Q: The target is a bacterial anti-sigma factor antagonist.

Target sequence: MDINRTHYNRCSVVWANGRIDTNTAPDLEKAFKEVINENKANIVFDMDEVNFISSRGIWVILETQKACKREDGDFVIAQANEDIKKSLDLAGVQHFVHMYDDLIEAVGSF

Starting nanobody sequence: QVQLQESGGGLVQAGGSLRLSCAASGSVSPASQMGWYRQAPGKQREFVAISLLSVQFIAGSVKGRFTISRDNAKNTVYLQMNSLEPEDTAVYYCNVWEGTNDYWGQGTQVTVSA

In silico complex, binder last:
Amino acid sequence: MDINRTHYNRCSVVWANGRIDTNTAPDLEKAFKEVINENKANIVFDMDEVNFISSRGIWVILETQKACKREDGDFVIAQANEDIKKSLDLAGVQHFVHMYDDLIEAVGSF
Amino acid sequence: QVQLQESGGGLVQAGGSLRLSCAASGSVSPASQMGWYRQAPGKQREFVAISLLSVQFIAGSVKGRFTISRDNAKNTVYLQMNSLEPEDTAVYYCNVWEGTNDYWGQGTQVTVSA
């Protein structure tokens, strides 16, 4: 799993590829914590090339969103495919995290 | 405004069990996150378990020993703690996250003696 981050004026985009599972979710969690520790609590998670997410990965999303909110920021998702959206919806993530089909719209929400 | 009342903490010997309860004031949506965090002296507050809809998330350090359950009719979340170890000693906080609102209980002390 590769992880990249791009900083804009109002938010940071964190991009990851491949599988978010028990083996890779800790690396993603660390990347989000580093962004928040840099006082950048407005995060777009770009899931364009994510093809799988486990319950551990879903937990990382939920905990990161709460951490962002506690720093007066927000956490949103961009470009999740239909299978990823279904997994997130079944777990109830849509009640806490806004999901955008378009990365530019997600960045513009900030 | 949601108010939270924890109960069930106390002193227990290693290998023992405790059941924590947290009752929320009024109705809480099934789509809320209800759960438990803990804080040992000199350490950061850490995740223990959360219930969201039909899904439970449990910290790896307590998986197999702790079980979370939820009674939506009573607006109550439970933490069953089995096979307790001295490292489980902490203040246990109930947390409810509903919409954009973050509610915390006052905490209940759990002390596990050797």

A: Every structure and outcome here comes from a model's prediction, with nothing measured in an experiment.

Q: What does Ala31Asp/Val55Trp do to the starting nanobody?

A: Computed binding goes down, so the starting design remains the incumbent, the best so far. In CDR1, Asp31 rests against target His95, as alanine does. In CDR2, Val55 only grazes the target, whereas tryptophan meets target Ser55, Ile58 and Ala91 and hydrogen-bonds to the Leu90 backbone. But the pose shifts, and binder Leu52 loses target Gly92. Either the bulk or the new charge could be responsible.

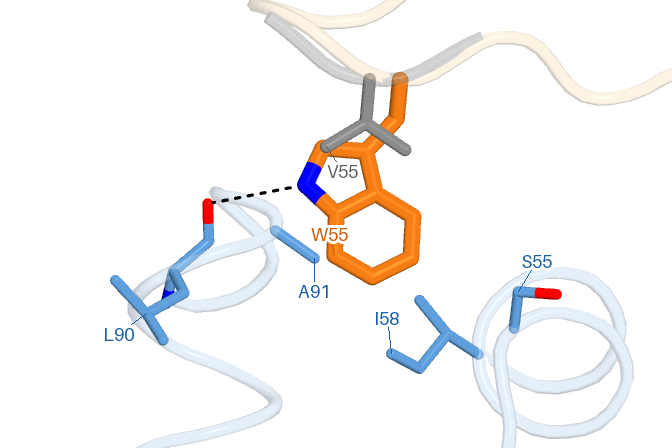
Val55Trp beside target Ser55, Ile58, Leu90 and Ala91, with the old side chain gray, the new one orange and target residues blue. Here and below, any dashes link polar atoms that lie close in one sampled model; the discussion ignores those that don't recur across predictions.

Q: And Trp97Tyr, in CDR3?

A: It is predicted to stabilize the complex and becomes the incumbent. Tryptophan lies against target Lys66, Lys69, Arg70 and Phe96. Tyrosine keeps Lys66 and Phe96 and adds packing and a hydrogen bond with target Gln65. Binder Asn95 also gains a hydrogen bond to target Arg70. A smaller ring with a hydroxyl seems to suit this polar stretch of helix.

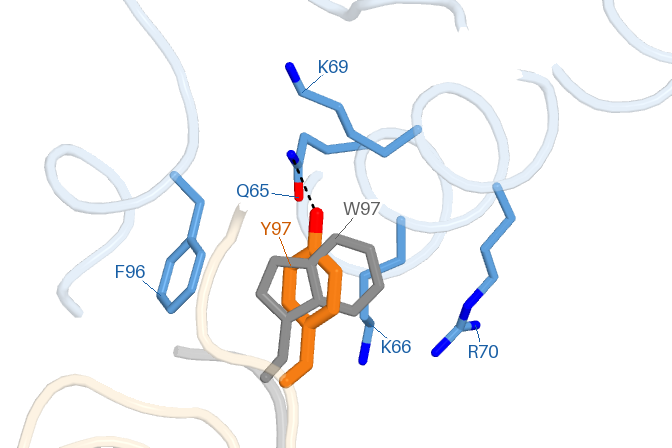
Trp97Tyr with target Gln65, Lys66, Lys69, Arg70 and Phe96.

Q: With Tyr97 in place, how does Asn95Ser fare?

A: It scores below the incumbent and is dropped. The hydrogen bond to target Arg70 disappears, and serine finds no lasting partner, probably because it is too short to reach.

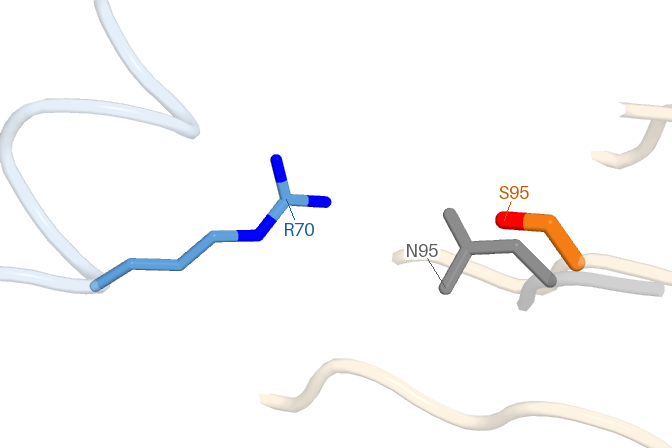
Asn95Ser near target Arg70.

Q: What about Leu52Phe/Leu53Asn, in CDR2?

A: This variant is a far poorer predicted binder. Leu52 sits against target Leu62, Gly92 and Phe96, of which phenylalanine keeps only Leu62. Asn53 trades a glancing touch on target Gly92 for a hydrogen bond to the Ala91 backbone, while binder Phe57 leaves target Ile58 and Leu62 for Ser55. The rigid ring may fit poorly where leucine nestles, though the swaps are not separated.

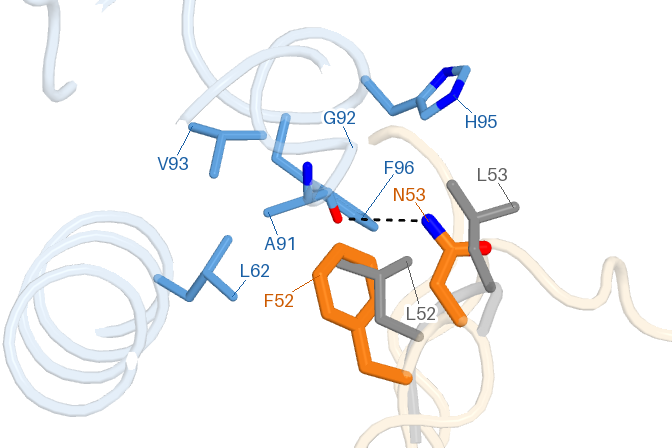
Leu52Phe/Leu53Asn with target Leu62, Ala91, Gly92 and Phe96.

Q: How does Glu98Asp/Gly99Ala compare?

A: Computed binding is essentially unchanged, and the incumbent stays. Either acid at CDR3 position 98 merely brushes target Phe96. Alanine's methyl gives position 99 firmer contact with that ring than glycine has, but the pair brings no evident gain.

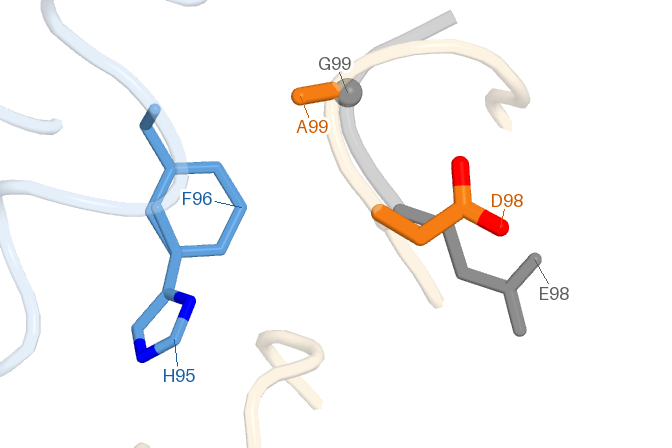
Glu98Asp/Gly99Ala beside target His95 and Phe96.

Q: What happens with Ile50Asn/Leu52Glu?

A: The variant is much less likely to bind, by the model, which cannot place it reliably. In the incumbent, Ile50 lightly touches target Glu63 and Lys66, and Leu52 covers a nonpolar patch around target Leu62 and Phe96. Burying a charge there would plausibly be costly, although Asn50 may contribute too.

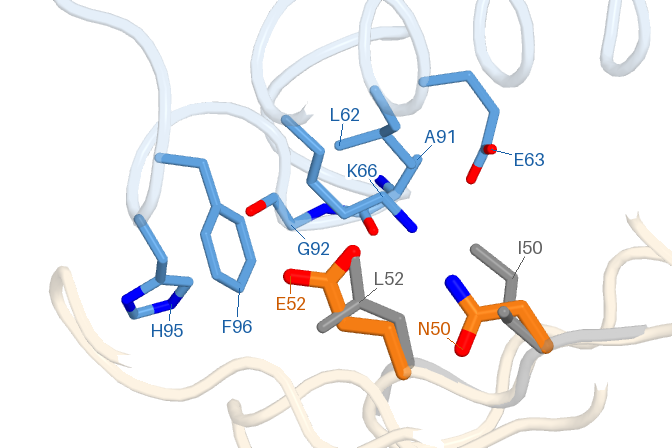
Ile50Asn/Leu52Glu laid onto the incumbent's pose, with target Leu62, Glu63, Lys66, Gly92 and Phe96.

Q: And Phe57Ile/Asn95Ser?

A: Computed binding goes down sharply. In CDR2, Phe57 spans target Ile58, Trp59 and Leu62, while isoleucine meets target Ser55 and Trp59. Ser95 again lacks the bond to target Arg70. Despite some new packing nearby, binder Gln33 and Tyr97 lose their packing against target Lys66 and Gln65, respectively. The drop exceeds that of Asn95Ser alone, suggesting that losing the broad ring carries its own cost.

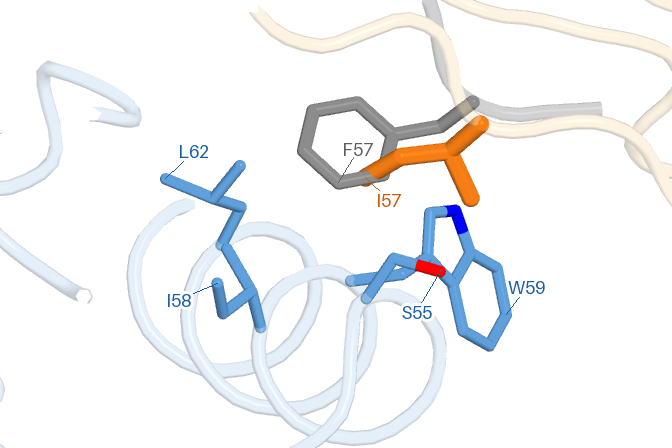
Phe57Ile with target Ser55, Ile58, Trp59 and Leu62.

Q: What does Gln33Ser/Phe57Tyr give?

A: It scores far below the incumbent. In CDR1, Gln33 hydrogen-bonds to target Lys66 and lies against both it and Phe96; serine only skims target Leu62 and Phe96. Tyr57 keeps target Trp59 but exchanges Ile58 and Leu62 for Arg56. The nanobody shifts, and its Leu52 comes off the nonpolar patch, so the disruption extends beyond the swapped residues.

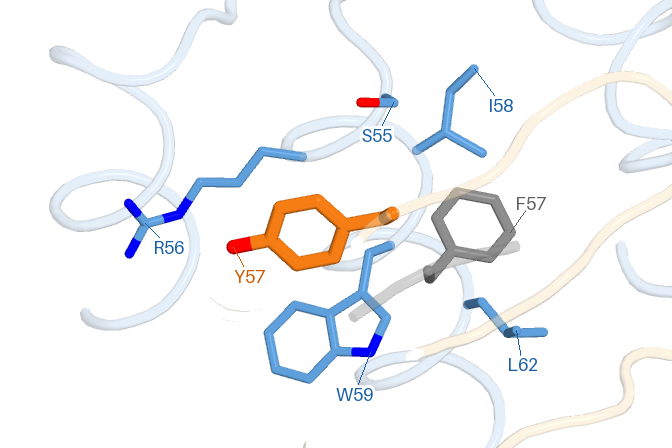
Phe57Tyr with target Ser55, Arg56, Ile58, Trp59 and Leu62.

Q: How about Leu52Ile/Phe57Leu?

A: The pair is predicted to destabilize the complex severely, leaving no trustworthy pose. Both original residues touch target Leu62. Their replacements are still hydrophobic, but isoleucine branches closer to the backbone and leucine lacks a flat ring, so shape probably matters at one or both sites.

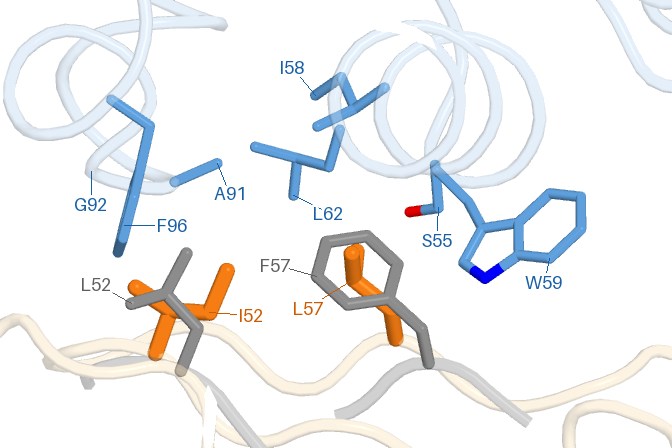
Leu52Ile/Phe57Leu with target Ile58, Trp59, Leu62, Gly92 and Phe96.

Q: What is the effect of Ser32Lys, in CDR1?

A: It makes a poorer predicted binder. Serine and lysine both just graze target Phe96, but binder Asn95 loses its hydrogen bond to target Arg70. The effect may be indirect, perhaps from adding positive charge opposite a helix rich in lysine and arginine.

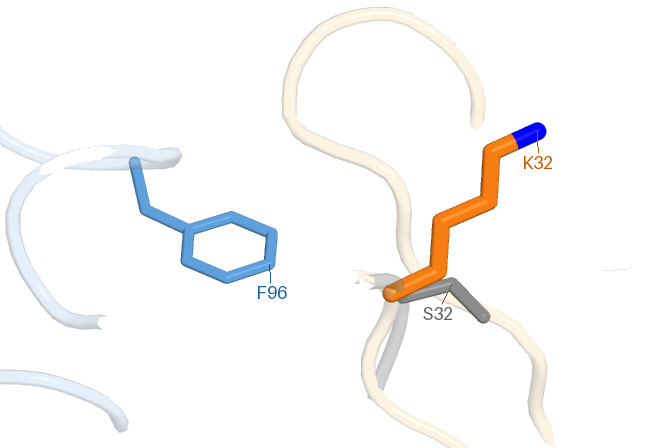
Ser32Lys near target Phe96.

Q: And Leu53Gln?

A: It scores about level with the incumbent and is not kept. Leucine hardly reaches target Gly92; glutamine settles against it and hydrogen-bonds to target His95 and the Leu90 backbone. Binder Leu52 also picks up target Ala91. The new bonds may only repay the cost of taking polar groups out of water.

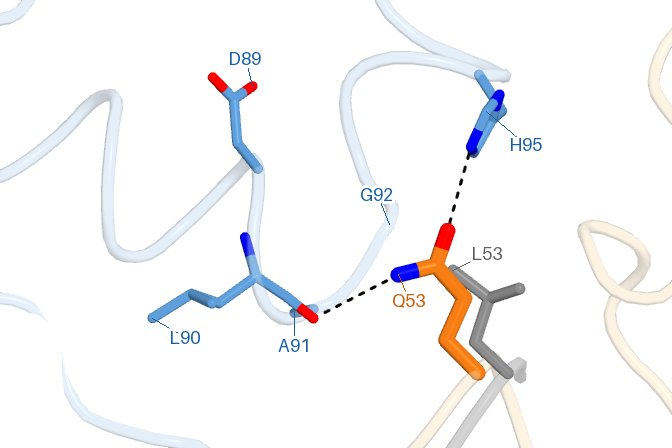
Leu53Gln with target Leu90, Ala91, Gly92 and His95.

Q: What does Gln33Ser do by itself?

A: Computed binding goes down steeply, and the model finds no dependable arrangement for the complex. This isolates Gln33 as important. Serine presumably lacks the length to bond with target Lys66 while lying against Phe96. This swap could also account for the drop with Gln33Ser/Phe57Tyr, leaving tyrosine's own effect unknown.

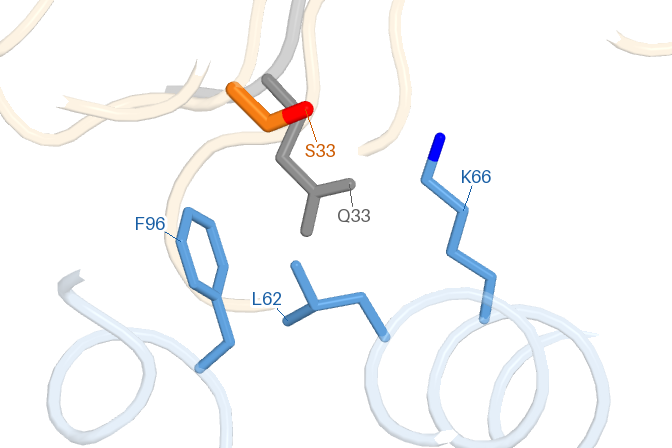
Gln33Ser with target Leu62, Lys66 and Phe96.

Q: How does Glu98Phe turn out?

A: By the model, it is less likely to bind. Like glutamate, the ring scarcely contacts target Phe96. CDR2 gains some packing, but binder Asn95 loses its bond to target Arg70, and Tyr97 its packing against target Gln65. The bulk may unsettle its CDR3 neighbors.

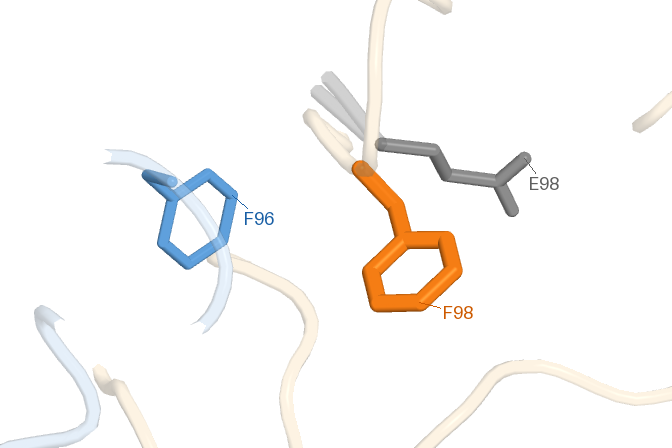
Glu98Phe beside target Phe96.

Q: What about Gln33Ile/Val55Leu?

A: This variant scores far below the incumbent, with a placement too uncertain to read contacts from. Val55 has only a faint contact with target Ala91 to lose, whereas isoleucine cannot replace Gln33's hydrogen bond to target Lys66. Given Gln33Ser, position 33 is the likelier cause, though that is an inference.

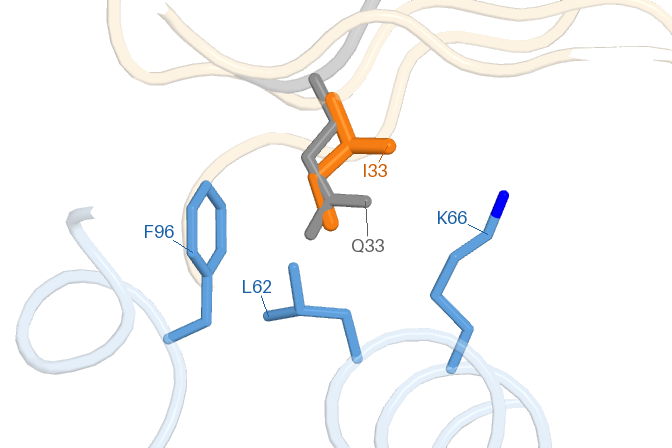
Gln33Ile with target Leu62, Lys66 and Phe96.

Q: And Leu52Gly/Tyr97Glu?

A: It is a much poorer predicted binder, and no credible pose emerges. Glycine removes the side chain covering target Leu62, Gly92 and Phe96, while glutamate replaces the ring lying along target Gln65, Lys66 and Phe96. Either loss might be enough.

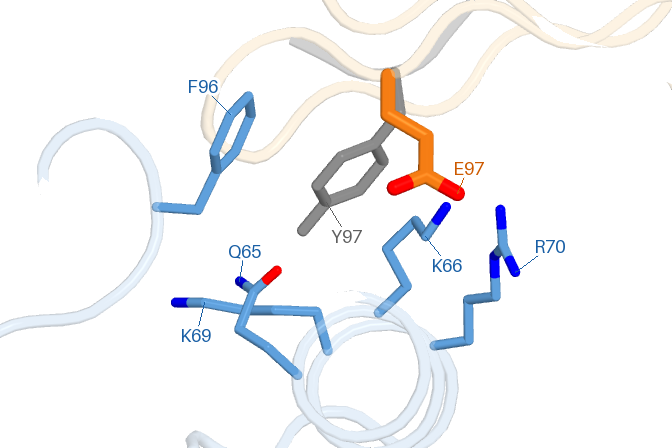
Tyr97Glu laid onto the incumbent's pose, with target Gln65, Lys66, Lys69, Arg70 and Phe96.

Q: What comes of Asn95Glu?

A: Computed binding holds about steady, so Asn95 stays. Its hydrogen bond to target Arg70 gives way to salt bridges with target Lys66 and Arg70, and CDR2 adds some packing, but binder Gln33 stops packing against Lys66. That loss, or the cost of stripping water from the charges, may cancel their attraction.

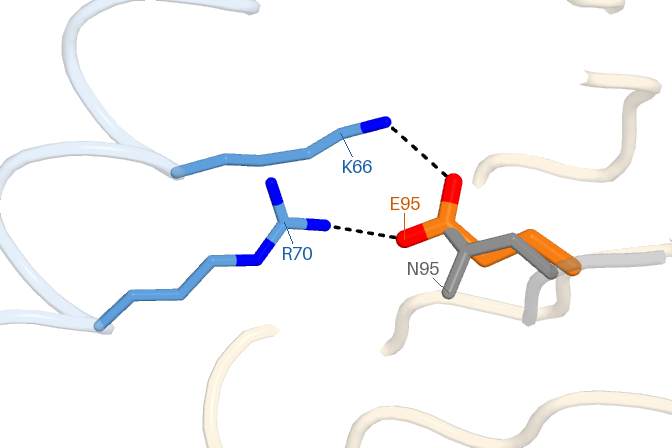
Asn95Glu with target Lys66 and Arg70.

Q: How does Ser54Thr/Val55Phe fare?

A: It scores above the incumbent and takes its place. Where valine just brushes target Ala91, phenylalanine lies against target Ser55, Ile58, Trp59, Leu62 and Ala91. Binder Phe57 moves from target Ile58 and Leu62 to Ser55 and Arg56, and binder Gln33 gains target Leu62. Position 54 goes from no lasting contact to a light touch on target Leu90. Filling this largely hydrophobic surface probably explains the gain, though no variant isolates Phe55.

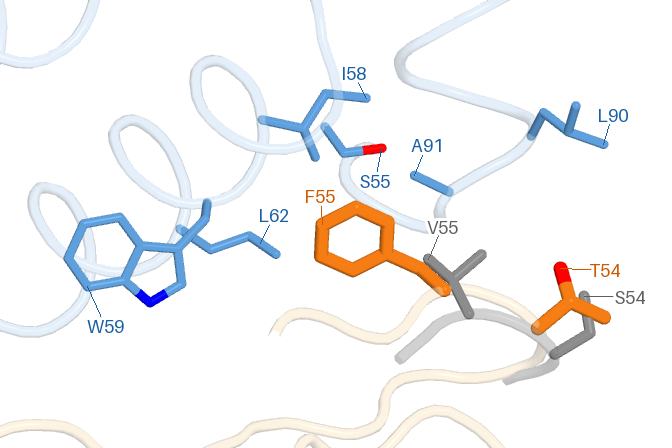
Ser54Thr/Val55Phe with target Ser55, Ile58, Trp59, Leu62, Leu90 and Ala91.

Q: Which design is best overall?

A: The one carrying Ser54Thr/Val55Phe/Trp97Tyr. It is a far better predicted binder than the starting nanobody, and its interface is modelled with confidence.

Its sequence: QVQLQESGGGLVQAGGSLRLSCAASGSVSPASQMGWYRQAPGKQREFVAISLLTFQFIAGSVKGRFTISRDNAKNTVYLQMNSLEPEDTAVYYCNVYEGTNDYWGQGTQVTVSA

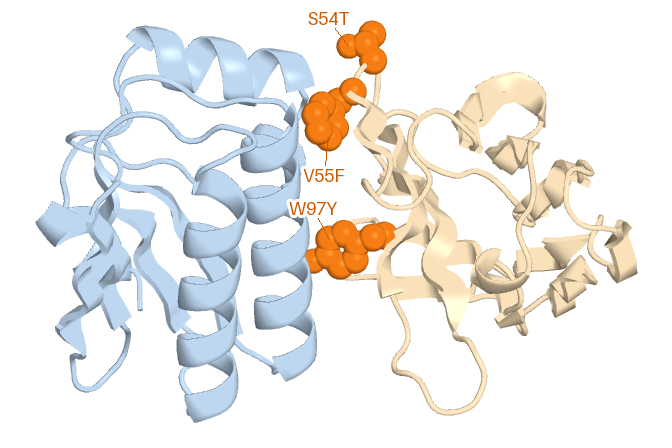
The whole final complex, with the target pale blue, the binder pale orange and the Ser54Thr/Val55Phe/Trp97Tyr side chains as orange spheres.

Q: What does this target want from a binder?

A: The predictions favor well-fitted hydrophobic side chains over the mostly helical surface formed by target Ile58, Trp59, Leu62, Ala91 and Phe96. On the binder, that means leucine at 52 and phenylalanines at 55 and 57, with framework Phe47 also against target Trp59.

Along the adjoining polar stretch, they favor hydrogen-bonding side chains with enough reach: binder Gln33 for target Lys66, and binder Tyr97 for target Gln65. Binder Tyr37 bonds to target Glu63 and Lys66, and binder Asp102 pairs with target Arg70, though no swap tests these two or Phe47. At binder position 95, asparagine or glutamate is preferred to serine, even though Asn95 is not among the final design's main contacts.

The predictions argue against shortening binder Gln33 to serine, or putting lysine at 32 or phenylalanine at 98. Every variant that replaces binder Leu52 or Phe57 scores far lower, although each carries two swaps. Extra contacts alone are not enough: the added bonds of Gln53 and Glu95 leave computed binding about where it is.